# Interface variants of a nanobody against a Burkholderiales DUF721 protein

## The starting interface

The starting design was a 121-residue nanobody (VHH) modelled against a DUF721 domain-containing protein from Burkholderiales. It lay along the target's N-terminal helices and reached the neighbouring strands with CDR2.

Target sequence: MTPDALRIEEAISRSTPLARLQHLLKESQARLAVVRSVVPPALGPHLKPGPIDEAGWTLLVANAAVGAKVRQLLPRLEDALRARGMQVTAIRIRVQ

Starting design: QVQLVETGGGLVQPGGSLRLSCTASGFTINDVLMHWVRQAPGKGLEWLSGILIYMGWTFYADSVKGRFTISRDNAKNTLYLQMNSLQPDDTAVYFCAKHDIIGYEIVNHYWGQGTQVTVSS

Backbone model:
Amino acid sequence: MTPDALRIEEAISRSTPLARLQHLLKESQARLAVVRSVVPPALGPHLKPGPIDEAGWTLLVANAAVGAKVRQLLPRLEDALRARGMQVTAIRIRVQ
Amino acid sequence: QVQLVETGGGLVQPGGSLRLSCTASGFTINDVLMHWVRQAPGKGLEWLSGILIYMGWTFYADSVKGRFTISRDNAKNTLYLQMNSLQPDDTAVYFCAKHDIIGYEIVNHYWGQGTQVTVSS
Repeated sequence: MTPDALRIEEAISRSTPLARLQHLLKESQARLAVVRSVVPPALGPHLKPGPIDEAGWTLLVANAAVGAKVRQLLPRLEDALRARGMQVTAIRIRVQ
Repeated sequence: QVQLVETGGGLVQPGGSLRLSCTASGFTINDVLMHWVRQAPGKGLEWLSGILIYMGWTFYADSVKGRFTISRDNAKNTLYLQMNSLQPDDTAVYFCAKHDIIGYEIVNHYWGQGTQVTVSS
């Protein structure tokens, strides 16, 4: 018999590794929200949140042209994150 | 229509190995958070492992770390759980599950009907 959906969701959400995944997703998206407040509005839809690890935070971009524009803005992006009290990390740009 | 079908369960002796498969239809496994969860007889549900393919993230519960490996074949839209060094307390029904990722939110869960794994001498 298939377990109740609520019980499956509770098991997933109580797991320490999964709780860390949810936290990392929220943190990555929060960083993206700050980035979107700084970049030209047309650029925003081409950005996606990427992984956070020991080397830094990855910002996923739709193509190389978007990547080049975002790279030009990196000092402003880093300043904006710092102003919001977010840990200053290397921002890596990856074409998705 | 979303469908998850687990296969590969069966009877195995202690110390043995099994590979479970979860074939997905109605969505692409690359775009969602996929999990393995199990329920031992008379016990609650236990999350085992998860993968978010496009971010390169894999996670394991401490109870299975080092013995179980989550993987996938995107071309076959199939998730795998390789289970090694199986013990009697690994006896359970094993479920494949998914969540959608919309922005930063984990939403819209679905799960399969499960496959029985029995570890017994």

Numbering is sequential along each chain and follows no antibody scheme. Binder framework residues Leu45, Phe95 and Trp111 gathered around target Pro3, while binder His35, Val37, Trp47 and His99 met target Ile12. Further along, binder Leu33, Trp57 and Phe59 covered target Leu21, and binder Met55, Trp57, Ile101, Tyr104 and Ile106 surrounded target Leu25.

The structures and the effects of all changes were inferred by computation, not measured. Each mutant carried two changes to the binder and was built from, and compared with, the running best, initially the starting design.

## CDR1 and CDR2 against the helices

With L33G and W57K, the binder likely ranked far below the running best. Binder Leu33 had rested on target Leu21, and binder Trp57 had spanned target Leu21, Leu24, Leu25 and Pro51. The mutant could not be placed reliably, so its contacts were unknown. Removing one side chain and bringing a charge to this nonpolar surface could each have been costly.

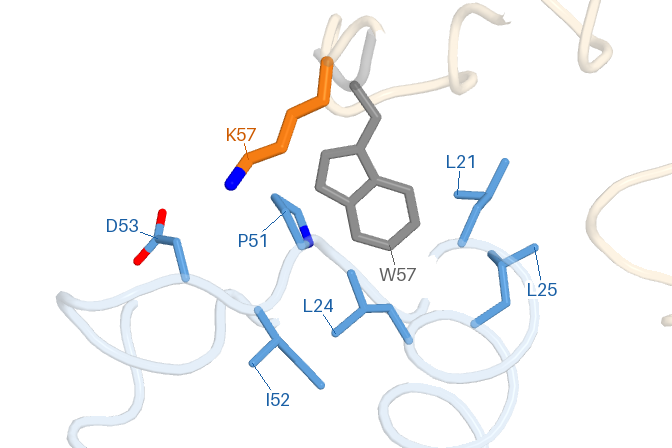
W57K laid onto the earlier pose near target Leu21, Leu24, Leu25 and Pro51, with the old side chain gray, the new one orange and target residues blue. In every panel, a dashed line is a polar contact in that particular model; the text follows the consensus of the predictions, so the two can differ.

Once H35N and L52G were introduced, the predicted interaction weakened greatly. Binder His35 in CDR1 had lain against target Ile12, whereas binder Leu52 in CDR2 had only grazed target Leu25. No dependable pose emerged, but both replacements were smaller and may have left gaps or loosened the binder's own fold.

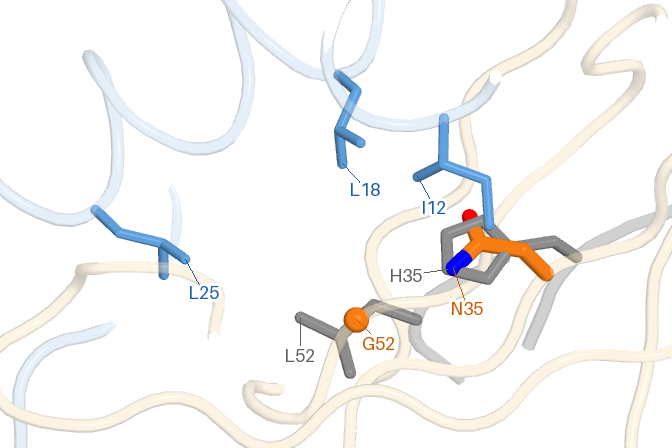
H35N and L52G beside target Ile12, Leu18 and Leu25.

## The loops around target Leu25

Predicted affinity after L52V and I106T stood below that of the running best. Binder Ile106 in CDR3 had contacted target Gln22 and Leu25, while binder Leu52 was peripheral. The new contacts were unresolved. Threonine retained the branching of isoleucine but was shorter and more polar, plausibly a poorer partner for leucine.

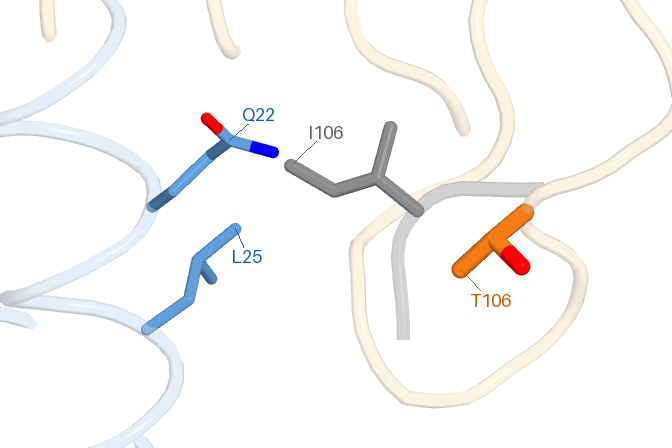
I106T overlaid on the earlier pose, with target Gln22 and Leu25.

Against the target, the I101M and Y104F form was predicted to perform worse than the running best. Both original CDR3 residues had touched target Leu25, and the tyrosine had also reached target Lys26 and Gln29. These changes were chemically mild, and without a reliable pose the contacts did not explain the decline.

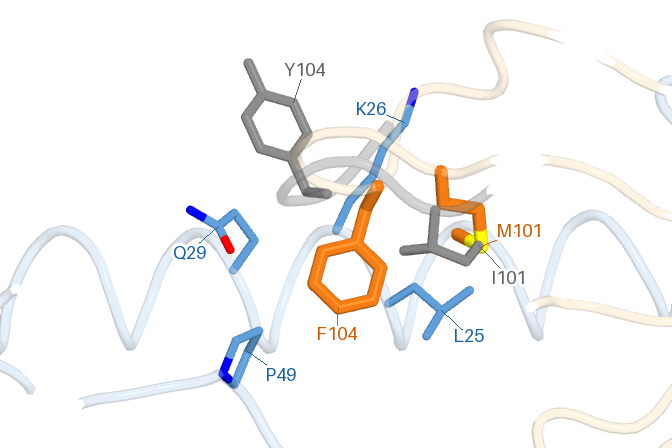
Y104F and I101M among target Leu25, Lys26, Gln29 and Pro49.

Under W57F and I101W, modelled binding was worse. Binder Trp57 and Ile101 had approached target Leu25 from different loops, and the changes shifted bulk from CDR2 to CDR3. Tryptophan may have been too large for position 101, although the mutant's placement was too uncertain to show crowding.

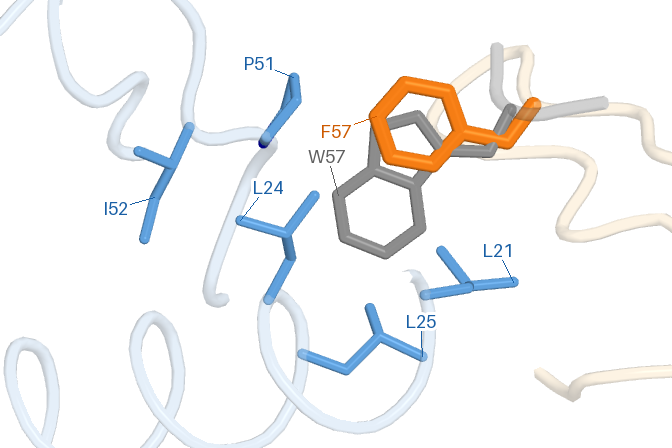
W57F facing target Leu21, Leu24, Leu25 and Pro51.

With W57Q and Y104N, the binder likely ranked below the running best. The two aromatic rings had bordered target Leu25, and both became polar amides whose contacts could not be assigned. Amides are costly to bury without hydrogen-bond partners, which the target leucines facing binder position 57 were unlikely to supply.

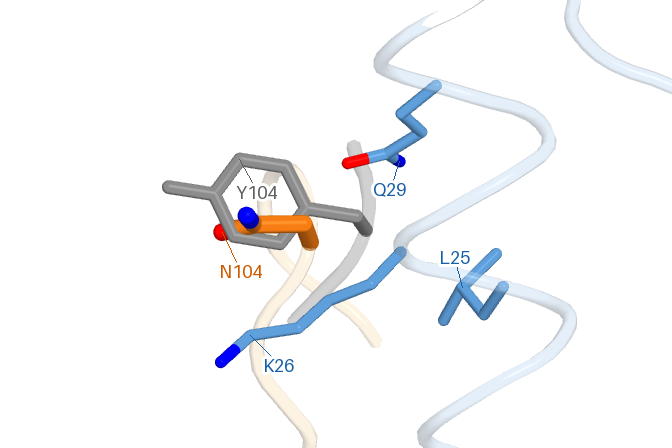
Y104N beside target Leu25, Lys26 and Gln29.

Once M55Q and G103Y were introduced, the computed interaction weakened. Binder Met55 had bridged target Leu25 in the helix and Gly50 and Pro51 in a strand, while binder Gly103 had just brushed target Gln29. No firm pose was obtained. Polarity at the bridge or added bulk in CDR3 could have been responsible.

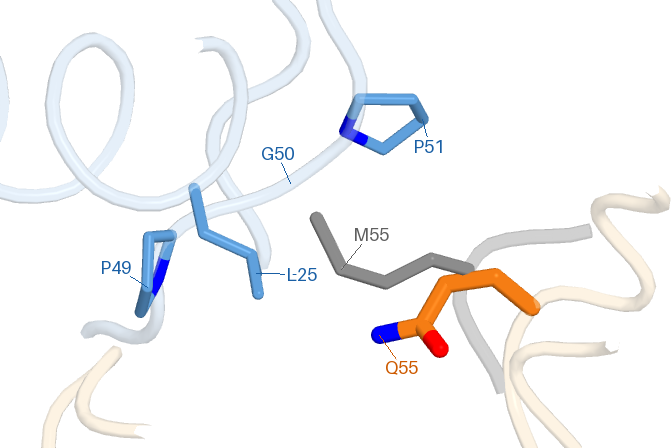
M55Q laid onto the earlier pose, with target Leu25, Pro49, Gly50 and Pro51.

Expected affinity after L33H and I106M stood far below that of the running best. Binder Leu33 had met target Leu21, and binder Ile106 had met target Gln22 and Leu25, but their replacements could not be located with confidence. This second large loss involving position 33 suggested a need for a nonpolar side chain there, though neither mutant isolated it.

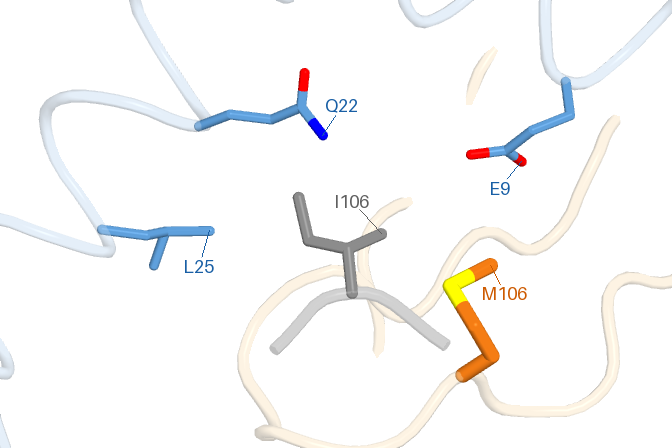
I106M superimposed on the earlier pose, with target Glu9, Gln22 and Leu25.

## CDR2 and the flanking contacts

Against the target, the Y54A and Y104R form was predicted to fare worse than the running best. Binder Tyr54 had leaned on target Leu60 in a strand, and binder Tyr104 had lain beside target Lys26. The pose was uncertain, but alanine probably could not reach the strand, and arginine may have been repelled by the lysine.

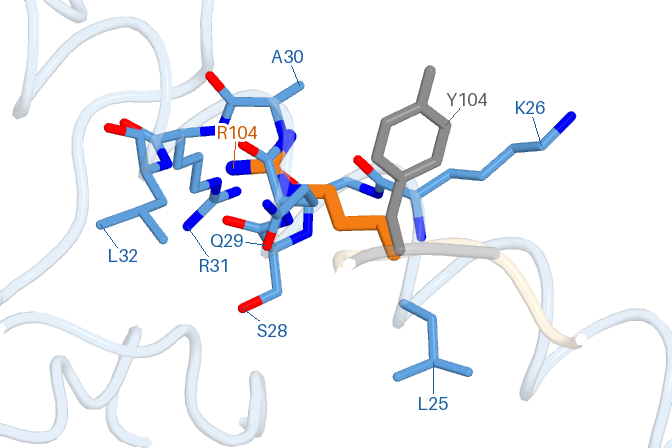
Y104R laid onto the earlier pose, alongside target Leu25 through Leu32.

Under M55L and F59Y, predicted binding was worse. Binder Met55 had reached between helix and strand, and binder Phe59 had covered target Pro17 and Leu21. With no trustworthy new contacts, it could only be inferred that a shorter, branched chain or an added hydroxyl fitted these surfaces less well.

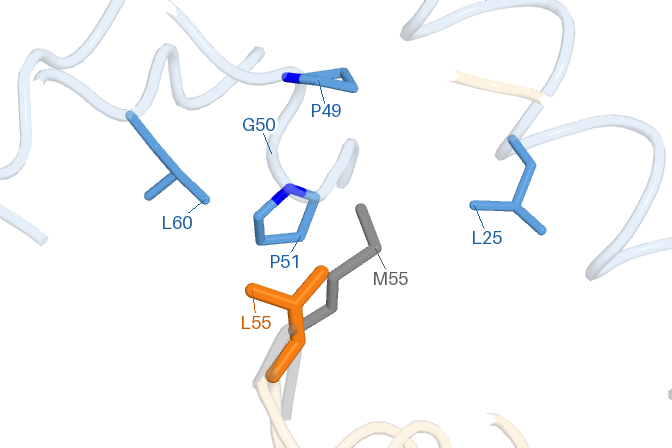
M55L overlaid on the earlier pose, with target Leu25, Gly50, Pro51 and Leu60.

With F59W and H99K, the binder likely ranked below the running best. The first change enlarged the ring facing target Pro17 and Leu21. The second replaced a CDR3 histidine that had touched target Ile12 and hydrogen-bonded to target Glu9. Lysine could in principle have paired with that glutamate, but no reliable pose supported a salt bridge.

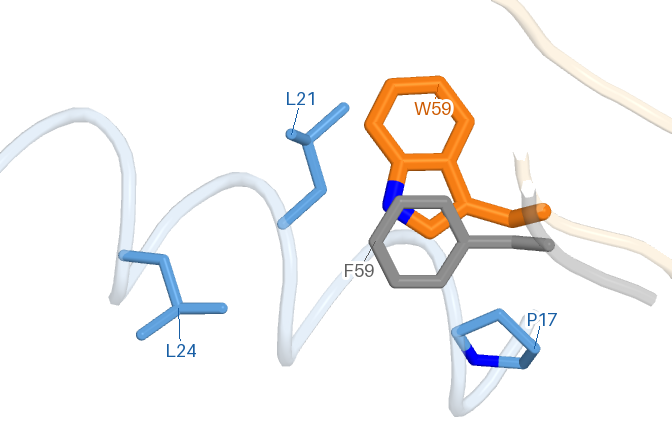
F59W near target Pro17, Leu21 and Leu24.

Once Y54R and F59Y were introduced, the modelled interaction weakened. The changes added charge opposite target Leu60 and a hydroxyl opposite target Pro17 and Leu21, possibly mismatching both nonpolar sites. The new arrangement was unresolved. F59Y had now appeared in two poorer mutants, though never alone.

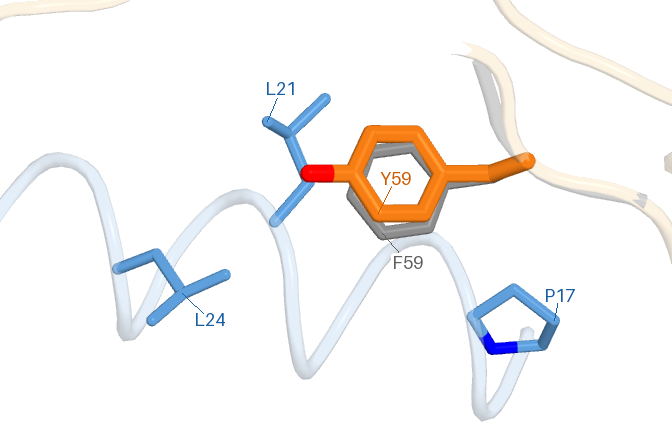
F59Y laid onto the earlier pose, with target Pro17, Leu21 and Leu24.

## CDR3 near target Glu9

Computed affinity after H99K and Y104H stood below that of the running best. Binder His99 had faced target Glu9 and Ile12, and binder Tyr104 had faced target Leu25, Lys26 and Gln29. Neither replacement was placed securely. Lysine again brought no net benefit, perhaps because its length outweighed any attraction to the glutamate.

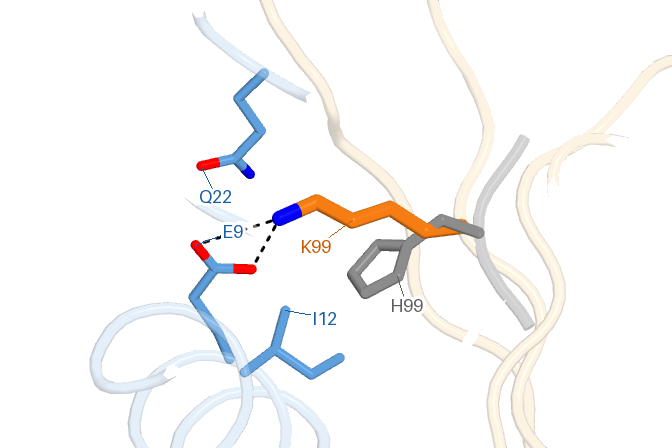
H99K beside target Glu9, Ile12 and Gln22.

Against the target, the H99Y and H109Y form was expected to perform worse than the running best. The two binder histidines had lined the first helix, His99 at target Glu9 and Ile12 and His109 at target Ala5. Larger rings may have crowded this helix, although no dependable structure was available to confirm it.

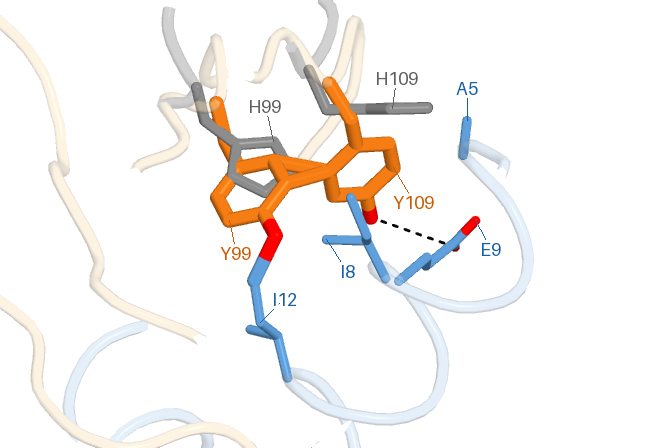
H109Y and H99Y along target Ala5, Ile8, Glu9 and Ile12.

## The surface over target Leu21

Under L33F and L52E, predicted binding was worse. Binder Leu33 had contacted target Leu21, with binder Leu52 at the margin of target Leu25. The mutant's contacts were undetermined. Phenylalanine preserved nonpolar character but may have been too bulky, and glutamate would have brought a charge close to the target leucines.

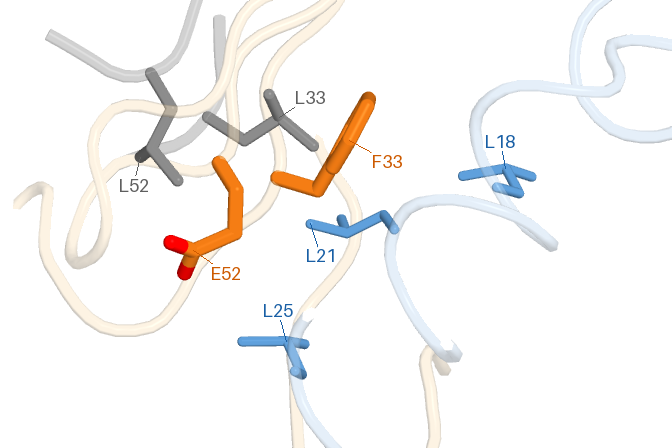
L33F and L52E facing target Leu18, Leu21 and Leu25.

With L52I and W57V, the binder likely ranked alongside the running best. Binder Ile52 engaged target Leu21 and Leu25, where leucine had made only a glancing contact, but binder Val57 gave up the tryptophan's broad coverage and merely grazed target Pro51. Elsewhere, binder Phe59 gained target Leu18, and binder His99 lost its packing against target Glu9. Gains and losses may have cancelled, and the starting design remained the running best.

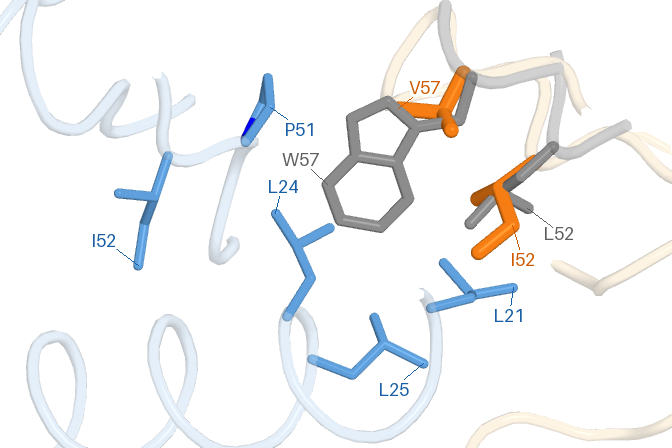
W57V and L52I near target Leu21, Leu24, Leu25 and Pro51.

## The loops along target Leu21 to Lys26

Once H99S and Y104G were introduced, the predicted interaction strengthened. Binder Ser99 lost the hydrogen bond to target Glu9 and scarcely reached target Ile12. Binder Gly104 exchanged the tyrosine's packing for a backbone hydrogen bond to target Gln22, and neighbouring binder Glu105 formed a salt bridge with target Lys26. Binder His109 left target Ala5 and gained target Ile12, which binder Val37 and Trp47 no longer contacted.

Smaller side chains may have let CDR3 settle differently against the helices. This would fit the poorer results with larger replacements at both positions, although neither change could be credited alone. Both were carried forward in the new running best.

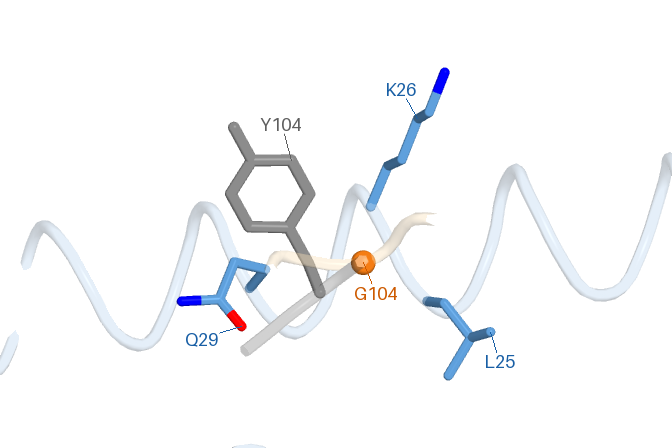
Y104G beside target Leu25, Lys26 and Gln29.

Predicted affinity after W57M and I102E stood far above that of the running best. Binder Met57 retained target Leu21 and Leu24 but released target Leu25 and Pro51. Binder Leu52 and Ile106 gained contact with target Leu21, and binder Met55 with target Leu25, while binder Glu105 lost a hydrogen bond to target Gln22.

A flexible, nonpolar methionine may have allowed its neighbours to close around the helix while reaching further than valine had. Binder position 102 in CDR3 made no consistent target contact before or after, so any contribution from glutamate went unexplained. The mutant became the running best with both changes.

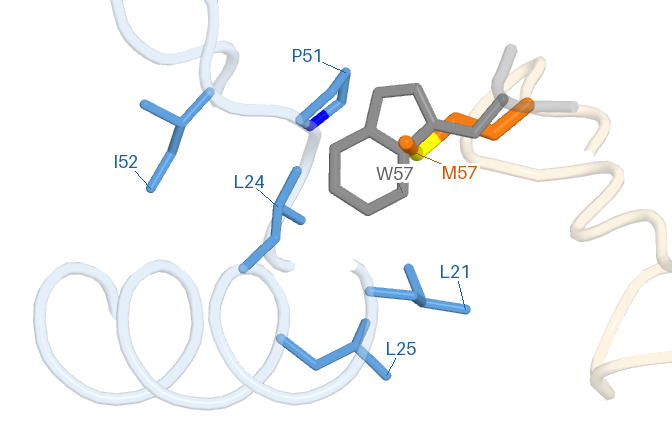
W57M facing target Leu21, Leu24, Leu25 and Pro51.

Against the target, the H35S and I106L form was predicted to perform worse than the running best. Binder His35 had touched target Ile12 and Leu18, whereas serine held no stable contact. Binder Leu106 still met target Gln22 but lost its backbone hydrogen bond there, along with packing against target Leu21 and Leu25. Hydrogen bonds from binder Gly104 to target Gln22 and from binder His109 to target Glu9 also disappeared. A new contact between binder Leu33 and target Leu18 apparently did not compensate, and neither change was kept.

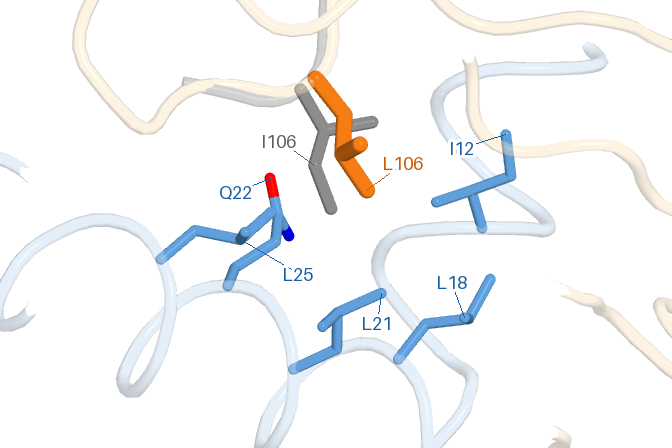
I106L among target Ile12, Leu18, Leu21, Gln22 and Leu25.

## The whole interface

The best design overall carried W57M, H99S, I102E and Y104G. It was predicted to bind far better than the starting design, and its interface was modelled with moderate confidence.

Final design: QVQLVETGGGLVQPGGSLRLSCTASGFTINDVLMHWVRQAPGKGLEWLSGILIYMGMTFYADSVKGRFTISRDNAKNTLYLQMNSLQPDDTAVYFCAKSDIEGGEIVNHYWGQGTQVTVSS

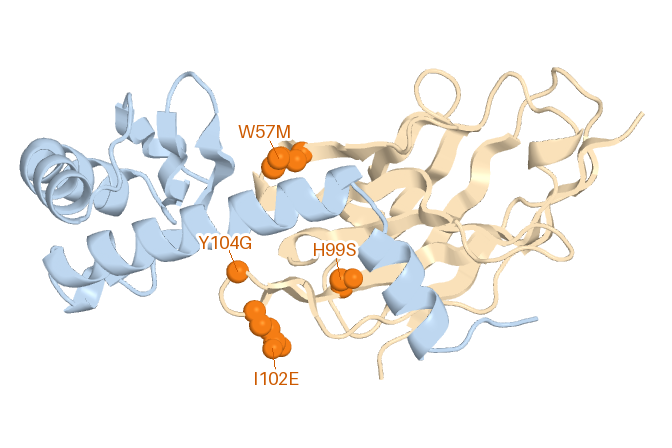
The final complex, with the target pale blue, the binder pale orange and side chains differing from the start as orange spheres.

The predictions favored nonpolar coverage of target Leu21, Leu24 and Leu25 by binder Leu33, Leu52, Met55, Met57, Phe59, Ile101 and Ile106, with binder Tyr54 extending to target Leu60. Nearer the target's N-terminus, binder His35 and His109 and the large framework residues Leu45, Trp47, Phe95 and Trp111 carried the interface. In CDR3, the favored combination had small residues at positions 99 and 104, backbone hydrogen bonds to target Gln22 and an acidic side chain opposite target Lys26.

Because all changes came in pairs, preferences at single positions remained inferences. Within that limit, the predictions favored keeping binder Leu33, His35 and Ile106, avoiding bulk at binder positions 99 and 104, and keeping glycine and charged or polar replacements out of the CDR1 and CDR2 positions that faced target Leu21 and Leu25.